Designing a minibinder against a Boletales DUF6699 domain-containing protein

A lysine in a surface loop stood out at the binding site of the target, a DUF6699 domain-containing protein from Boletales. It offered a positive charge in a site that also included a largely hydrophobic helical patch and a strand bearing a histidine. All structures and binding effects described here were predicted by evaluating computer-generated interfaces, and none was measured.

Target sequence: MALHPLLDCGPNLMFNVARDLAYVRLRPDCSPTRLQEPAVHPSISHMTIAIFETWSIEVMVMNPRGITVHDVLFRIREHLNRSVAAHEMHGPLHAVAMHSFRARCRADPREHAQGVKRVDFLGPKVFFNGLTRARDGSDSWDLHFSHGV

Starting binder, 93 residues: MLEEAKEVLKELLRRKGYSDEFVDRLVDKIIEEYRELRENRGYTDEELRILARELAKSILGADISDEEDIEDYLIYMLKMDIQDFDRRYRRRR

Folding the sequences together gives this model.
């Protein structure tokens, strides 16, 4: 089972998970049509993406071509754009989330009404930095993050 | 390596305006975490250098004035950086 190169670690795409997918950028030599290619070869219709030990993203499609690269990016963004419950805001998590939330609101004041989102718990490391597969042969993948360049 | 990282992290935190006593204490805490990774989990000096660089980026990007808050922030980022590095390169080492 092989991961699509765009989903691997490196400069293959620029995806700030705190921003709309419209802002995703590809390497100059990559066609945008590659986002519609299967995320994994041979193609699969279900995968689980783990964010540290905190969250699990389920990606499921009915499409006979299977999960695409775009499907993965969409689900990551959708998941991290979710609001955070008050009981999830404790101790050091509060300081990180509040700092990130304030920075996000400075960039776009309309975000203030949305409150803290899951993405705020990433701190400043909001760039997609590839998927790595669990060695046990499962459909589980680890999601990685980086600072901006 | 650890002595180099110690001096770099102290300098970055002092530039942010935190007190020398706080900086010394926080950096000692961070370096002790790196020492544990080297001694008990087999991290190489190069791997520790990568972690220190990631933490330095977090320090440079932070806009937090309260010393308790920046300490909580950096310790959290340190732990997340270790988890991310471990899952990508060391597979739970």
């Amino acid at each position: 089972m092989a991961l699509h190169p765009l989903l691997d670690c490196g400069p293959n795409l620029m995806f700030n998970v705190a921003r709309d997918l419209a802002y995703v950028r590809l390497r100059p030599d990559c066609s945008p049509t590659r986002l519609q290619e299967p995320a994994v070869h041979p193609s699969i219709s279900h995968m689980t993406i783990a964010i540290f030990e905190t969250w699990s993203i389920e990606v499921m499609v009915m499409n006979p071509r299977g999960i695409t690269v775009h499907d993965v990016l969409f689900r990551i963004r959708e998941h991290l754009n979710r609001s955070v419950a008050a009981h999830e805001m404790h101790g050091p998590l509060h300081a990180v989330a509040m700092h990130s939330f304030r920075a996000r609101c400075r960039a776009d004041p309309r975000e203030h009404a949305q409150g803290v989102k899951r993405v705020d718990f990433l701190g400043p490391k909001v760039f997609f930095n590839g998927l790595t597969r669990a060695r046990d042969g499962s459909d589980s993948w680890d999601l990685h993050f980086s600072h901006g360049v | 390596m650890l002595e180099e990282a110690k001096e770099v992290l102290k300098e970055l935190l002092r530039r942010k305006g935190y007190s020398d006593e706080f900086v010394d204490r926080l950096v000692d805490k961070i370096i002790e975490e790196y020492r544990e990774l080297r001694e008990n989990r087999g991290y190489t000096d190069e791997e520790l250098r990568i972690l220190a660089r990631e933490l330095a980026k977090s320090i440079l990007g932070a806009d937090i004035s309260d010393e308790e808050d920046i300490e909580d922030y950096l310790i959290y980022m340190l732990k997340m950086d270790i988890q991310d590095f471990d899952r990508r390169y060391r597979r739970r080492r």

The binder met this lysine, target Lys125, with its third and fourth helices. Every substitution below was in the binder, and each mutant was built on and compared with the baseline, meaning the best design up to that point.

1. In p.Asp84Tyr + p.Arg87Tyr + p.Arg91Gln, the original Asp84 had hydrogen-bonded to target His144, Arg87 had paired with target Asp142, and Arg91 had rested against target Arg135. In predicted binding, the mutant was far inferior to the baseline. The binder shifted, and its tyrosines lay against target His144 and Thr132 without the old polar bonds. The rings probably could not be accommodated in the original pose.

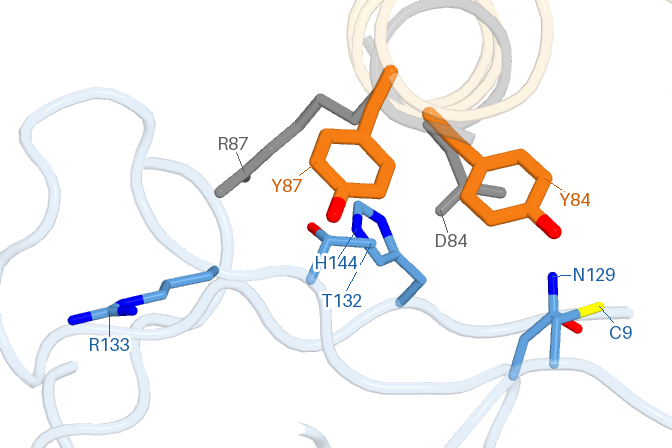
Substitutions p.Asp84Tyr + p.Arg87Tyr near target Thr132 and His144, with the old binder laid onto the new pose, old side chains gray, new ones orange and target residues blue. Dashes in these pictures mark polar contacts in a single prediction; only those that persist from model to model count as bonds in the text.

2. Before p.Ala62Val + p.Met80Phe + p.Tyr89Arg, Ala62 grazed target His99, Met80 leaned on target Phe52, and Tyr89 had no lasting target contact. Following these substitutions, predicted binding was reduced. Val62 settled against target His99, and Phe80 reached target Phe52, Leu122, Lys125 and Phe145. Broader packing thus did not guarantee a better design, although no single substitution could be blamed.

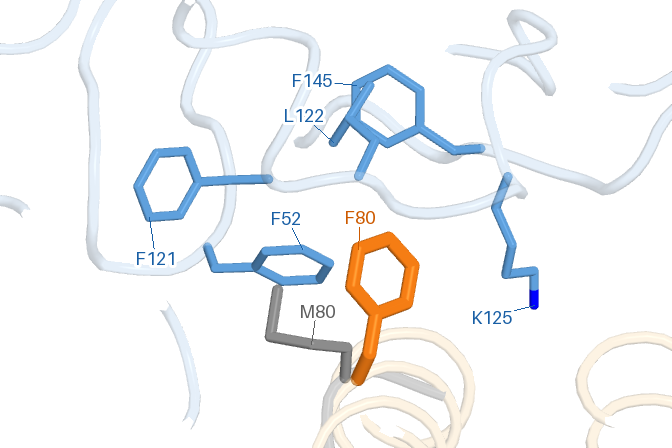
Substitution p.Met80Phe among target Phe52, Leu122, Lys125 and Phe145.

3. The mutant p.Tyr89Ile changed only that fourth-helix tyrosine, which had no stable partner on the target. With it included, the binder was expected to underperform the baseline by a wide margin. Ile89 found no partner either, and binder Asp84 lost contact with target Phe52. The contacts did not explain so large an effect, though a β-branched residue may have disturbed the helix end.

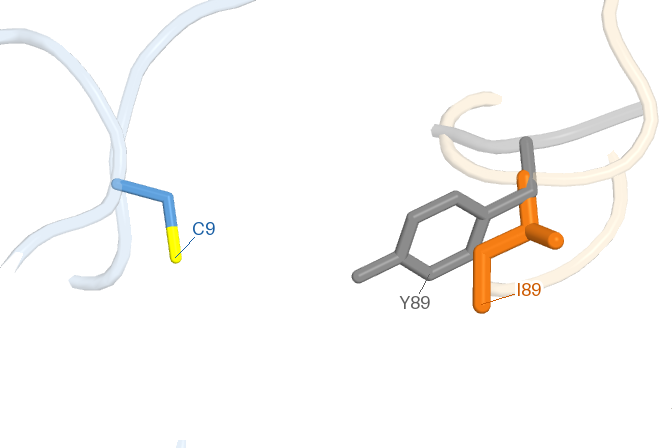
Substitution p.Tyr89Ile with target Cys9.

4. The substitution p.Glu54Asp shortened a third-helix residue that formed a salt bridge with target Lys125 and a backbone hydrogen bond to target His147. Carrying it, the binder was improved in predicted binding, and it became the baseline. Asp54 kept the salt bridge and rested against the histidine. A shorter acid plausibly gave up less freedom of movement in holding the lysine.

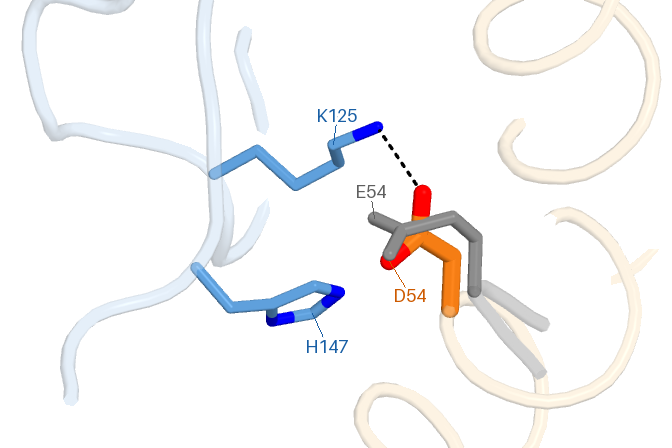
Substitution p.Glu54Asp beside target Lys125 and His147.

5. In p.Asp84Leu + p.Arg88Tyr + p.Arg92Glu, Asp84 had hydrogen-bonded to target His144 and the backbone of target Phe145, Arg88 had bonded to the backbone of target Asn129, and Arg92 had brushed target Arg135. When these substitutions were introduced, modelled binding was greatly weakened. The pose moved. Tyr88 found hydrogen bonds to target Asp8, Cys9 and Leu131, but Leu84 could only pack, and binder Tyr76 lost its bond to the backbone of target Phe121. Local gains apparently came at the expense of the wider interface.

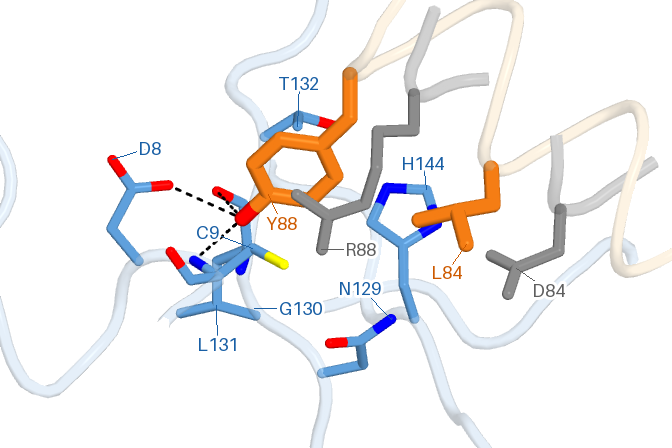
Substitutions p.Asp84Leu + p.Arg88Tyr with target Asp8, Cys9, Asn129, Leu131 and His144.

6. Before p.Ser58Asp + p.Tyr76Thr + p.Asp81Leu, Ser58 hydrogen-bonded to target His147, Tyr76 linked target Leu93 and Val96 with the Phe121 backbone, and Asp81 paired with target Lys125. For this mutant, computed binding was much lower. Asp58 took up a salt bridge to the lysine, which Leu81 scarcely reached, while Thr76 kept hydrophobic contacts but lost the backbone bond. The new charge pair seemingly could not repay those losses.

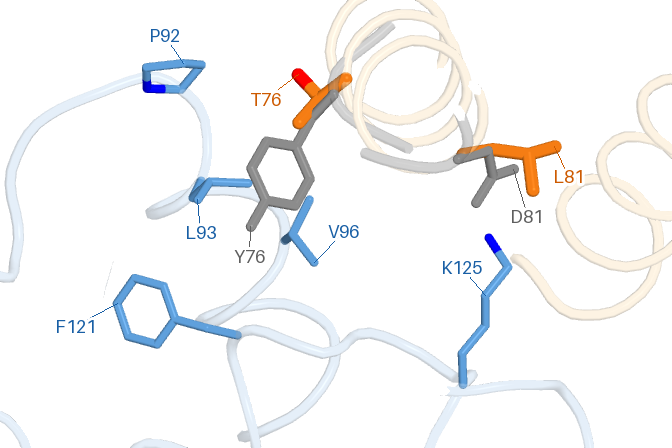
Substitutions p.Tyr76Thr + p.Asp81Leu with target Leu93, Val96, Phe121 and Lys125.

7. In p.Glu36Lys + p.Gln83Ile + p.Arg87Lys, Glu36 had lain outside the interface, Gln83 had touched target Phe52, and Arg87 had bridged to target Glu53 and Asp142. The mutant was predicted to be superior in binding, and all three substitutions were carried forward. Ile83 lay against target Phe52, and Lys87 kept a hydrogen bond to that residue's backbone and the bridge to target Asp142. Lys36 stayed free of the target. Isoleucine may have suited the aromatic ring better than a polar amide did, but its effect was not isolated.

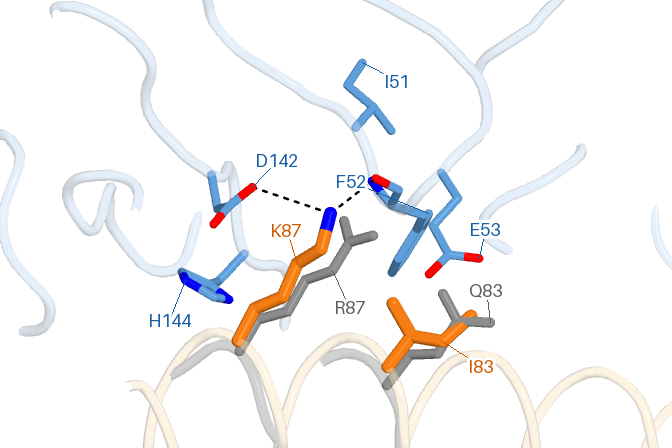
Substitutions p.Gln83Ile + p.Arg87Lys near target Phe52, Glu53 and Asp142.

8. The substitution p.Glu33Gln neutralized a second-helix residue with no persistent target contact. Following it, predicted binding was essentially unaltered, and the baseline stayed. Gln33 also remained off the interface, so its charge probably mattered little.

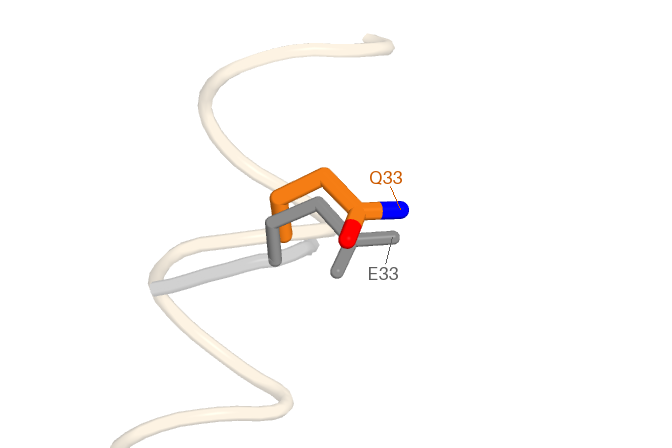
Substitution p.Glu33Gln, with no target residue close enough to draw.

9. The mutant p.Arg88Ser removed an arginine that lay across target Cys9, Asn129 and His144 and hydrogen-bonded to the asparagine's backbone. With serine included, the binder was expected to underperform the baseline. Ser88 touched only target His144, and binder Asp84 lost its backbone bond to that histidine. Serine was probably too short to span this surface.

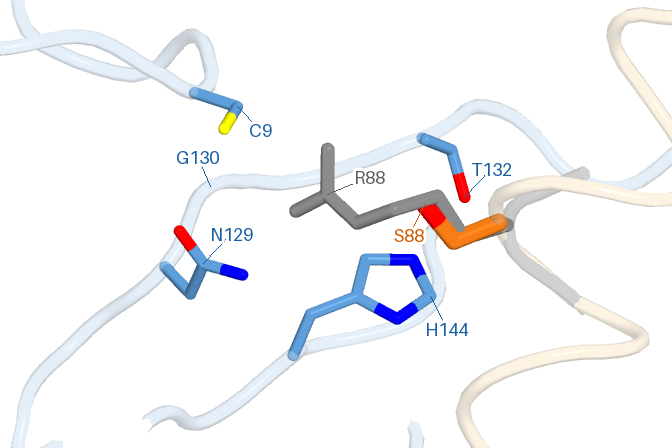
Substitution p.Arg88Ser with target Cys9, Asn129 and His144.

10. The substitution p.Arg90Trp replaced a residue in the binder's tail that only skimmed target Arg135. Carrying it, the binder was about unchanged in predicted binding, and it was not kept. Trp90 lay against that arginine and hydrogen-bonded to the backbone of target Arg133. The cost of ordering a flexible tail may have offset these contacts.

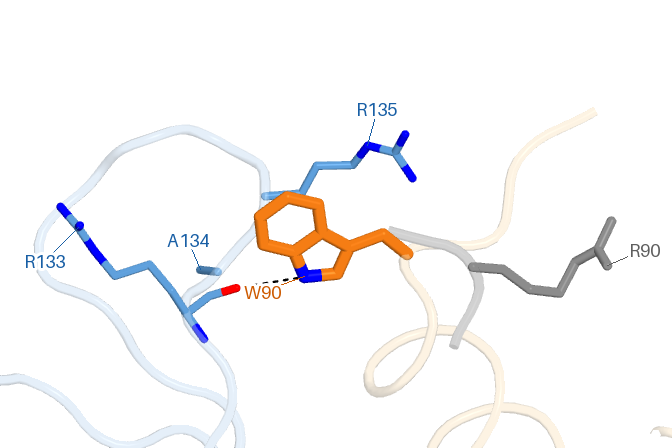
Substitution p.Arg90Trp beside target Arg133, Ala134 and Arg135.

11. Before p.Gly61Ala + p.Ile70Met + p.Tyr73Phe, Gly61 hardly reached target His99, Ile70 had no regular target contact, and Tyr73 sat against target Val96 and His99. When these substitutions were introduced, modelled binding was improved, giving a new baseline. Ala61 and Phe73 both met target Pro124, Phe73 kept target Val96, and Met70 stayed off the interface. Nonpolar cover for the proline was a plausible reason, though the credit belonged to the set.

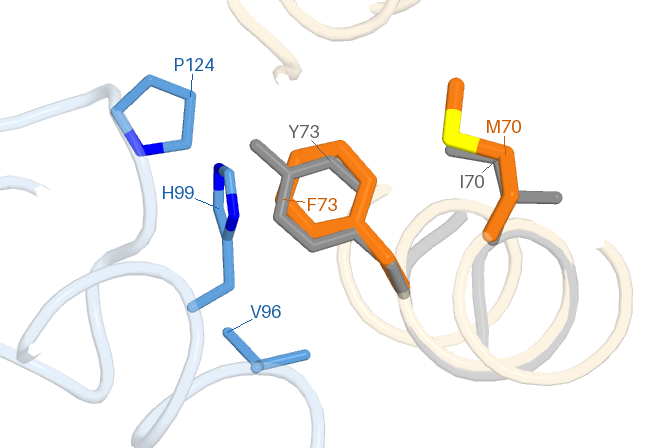
Substitutions p.Ile70Met + p.Tyr73Phe with target Val96, His99 and Pro124.

12. In p.Asp63Ala + p.Arg88Pro + p.Arg92Glu, Asp63 had paired with target Arg106, Arg88 had held the backbone of target Asn129, and Arg92 had grazed target Arg135. For this mutant, predicted binding was far lower. The binder could not be placed reliably, so no new contacts could be assigned. Proline probably disrupted the fourth helix, compounding the removal of polar side chains.

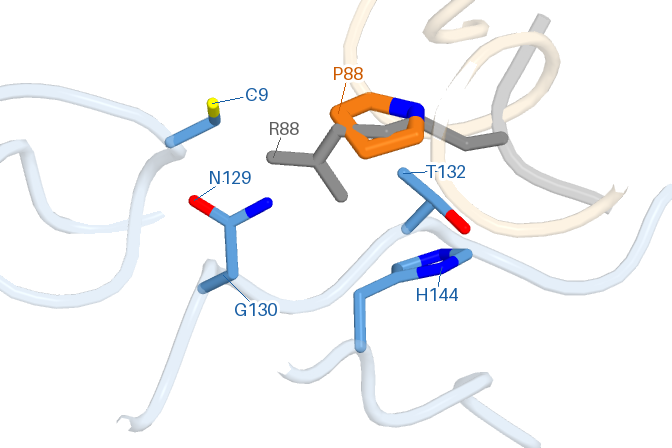
Substitution p.Arg88Pro with target Cys9, Asn129 and His144.

13. Before p.Ser58Asp + p.Asp72Glu + p.Phe73Ile, Ser58 bonded to target His147, Asp72 touched target Pro92, and Phe73 covered target Val96 and Pro124. In predicted binding, the mutant was inferior to the baseline. Asp58 and Glu72 kept the same partners, but Ile73 left target Pro124 and lay against target Ala95, Val96 and His99. An aromatic ring may have filled this patch better, although the added charge at binder position 58 could also have contributed.

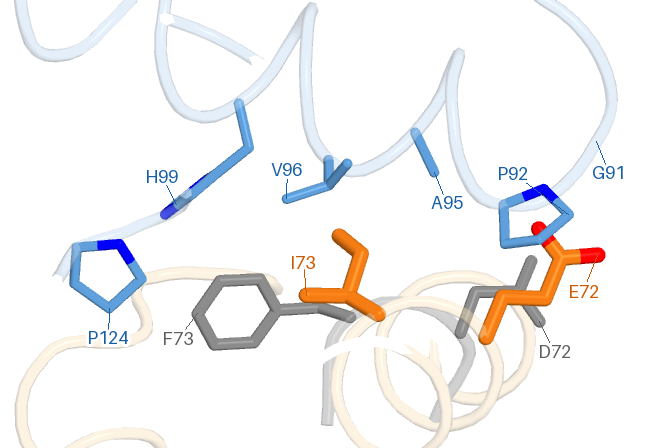
Substitutions p.Asp72Glu + p.Phe73Ile near target Pro92, Val96, His99 and Pro124.

14. In p.Asp63Gln + p.Ile83Ala + p.Asp84His, the old residues had respectively paired with target Arg106, covered target Phe52, and hydrogen-bonded to target His144 and Phe145. Following these substitutions, computed binding was sharply reduced. Gln63 traded the salt bridge for a hydrogen bond, Ala83 lost touch with the target, and His84 kept a bond to target His144 but not to the backbone of target Phe145. Several losses probably added up.

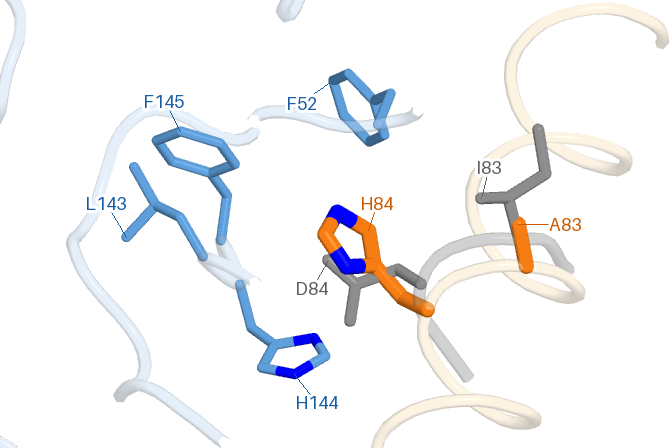
Substitutions p.Ile83Ala + p.Asp84His with target Phe52, His144 and Phe145.

15. The substitution p.Asp69Glu lengthened an acid that just brushed target Ala95. With it included, the binder was expected to track the baseline closely, and it was not retained. Glu69 made only glancing contact with target Ala95 and Arg102, presumably too little to matter.

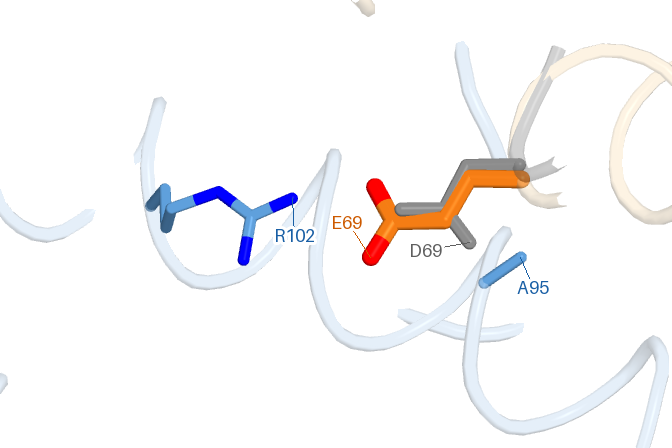
Substitution p.Asp69Glu near target Ala95 and Arg102.

16. Before p.Ala61Gly + p.Asp81Asn + p.Arg88Tyr, Ala61 touched target Pro124, Asp81 paired with target Lys125, and Arg88 bonded to the backbone of target Asn129. Carrying these substitutions, the binder was severely impaired in predicted binding. Gly61 left the proline, Asn81 offered the lysine only a hydrogen bond, and Tyr88 packed without the backbone bond. Weakening separate parts of the interface together likely explained the size of the drop.

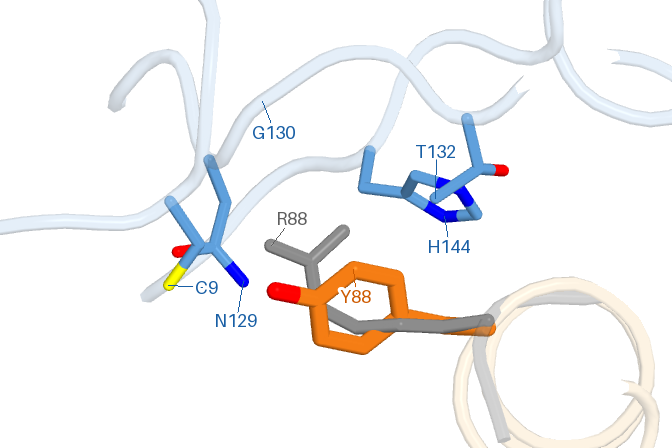
Substitution p.Arg88Tyr with target Cys9, Asn129, Thr132 and His144.

17. The substitution p.Lys57Arg exchanged a basic residue resting on target His147. When it was introduced, modelled binding was left essentially unchanged, and the baseline stood. Arg57 added a hydrogen bond to the backbone of target Gly148, while packing against target Phe121 and Asn129 was lost elsewhere. These changes may have cancelled out.

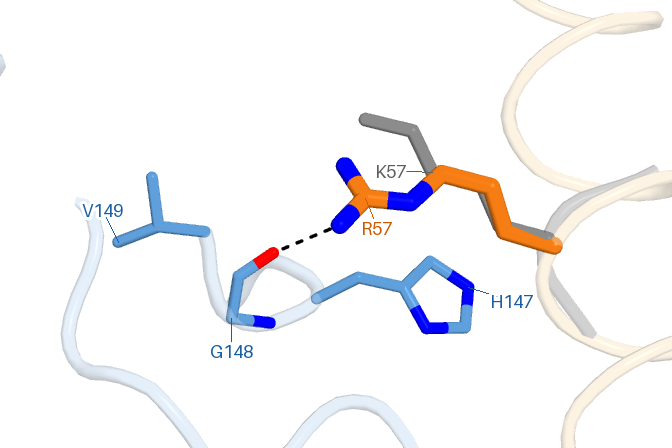
Substitution p.Lys57Arg beside target His147, Gly148 and Val149.

18. In p.Lys57Leu + p.Phe73Tyr + p.Asp84Ser, Lys57 had touched target His147, Phe73 had covered target Val96 and Pro124, and Asp84 had bonded to target His144 and Phe145. For this mutant, predicted binding was steady, and the baseline was kept. Leu57 and Tyr73 preserved the packing, with the tyrosine also reaching target His99, and Ser84 still hydrogen-bonded to target His144. Small size and polarity may therefore have mattered more than charge at binder position 84.

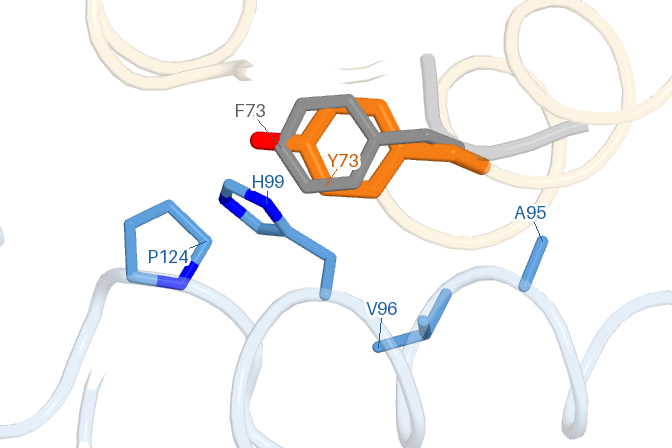
Substitution p.Phe73Tyr among target Val96, His99 and Pro124.

The best design overall was mutant 11, which was predicted to bind far better than the starting binder. It carried p.Glu36Lys + p.Glu54Asp + p.Gly61Ala + p.Ile70Met + p.Tyr73Phe + p.Gln83Ile + p.Arg87Lys.

Final sequence: MLEEAKEVLKELLRRKGYSDEFVDRLVDKIIEEYRKLRENRGYTDEELRILARDLAKSILAADISDEEDMEDFLIYMLKMDIIDFDKRYRRRR

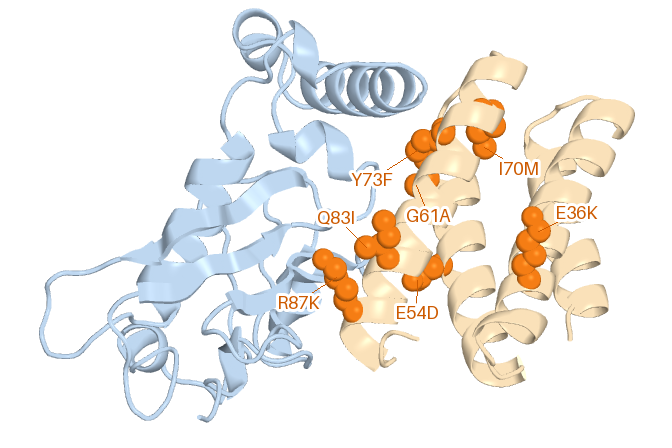
The whole final complex, with the target pale blue, the binder pale orange and side chains that differ from the start as orange spheres.

The predictions favored acids at binder positions 54 and 81 to meet target Lys125, with aspartate preferred over glutamate at 54. Around this charged center they favored nonpolar packing: binder Ala61 and an aromatic residue at 73 against target Pro124, binder Tyr76 across target Leu93, Val96 and Phe121, and binder Met80 and Ile83 against target Phe52. Along the strands, they favored a small polar residue at binder position 84 for target His144, a positive one at 87 for target Asp142, and arginine at 88 for the backbone of target Asn129. The best design also kept binder Ser58 against target His147 and binder Asp63 paired with target Arg106.

The clearest changes to avoid were p.Arg88Ser and p.Tyr89Ile, each of which lowered predicted binding on its own. Bulky residues at binder position 84, aspartate at 58, tyrosine or proline at 88, and loss of the acid at 63 or 81 also appeared unfavorable, though they were tested only alongside other substitutions.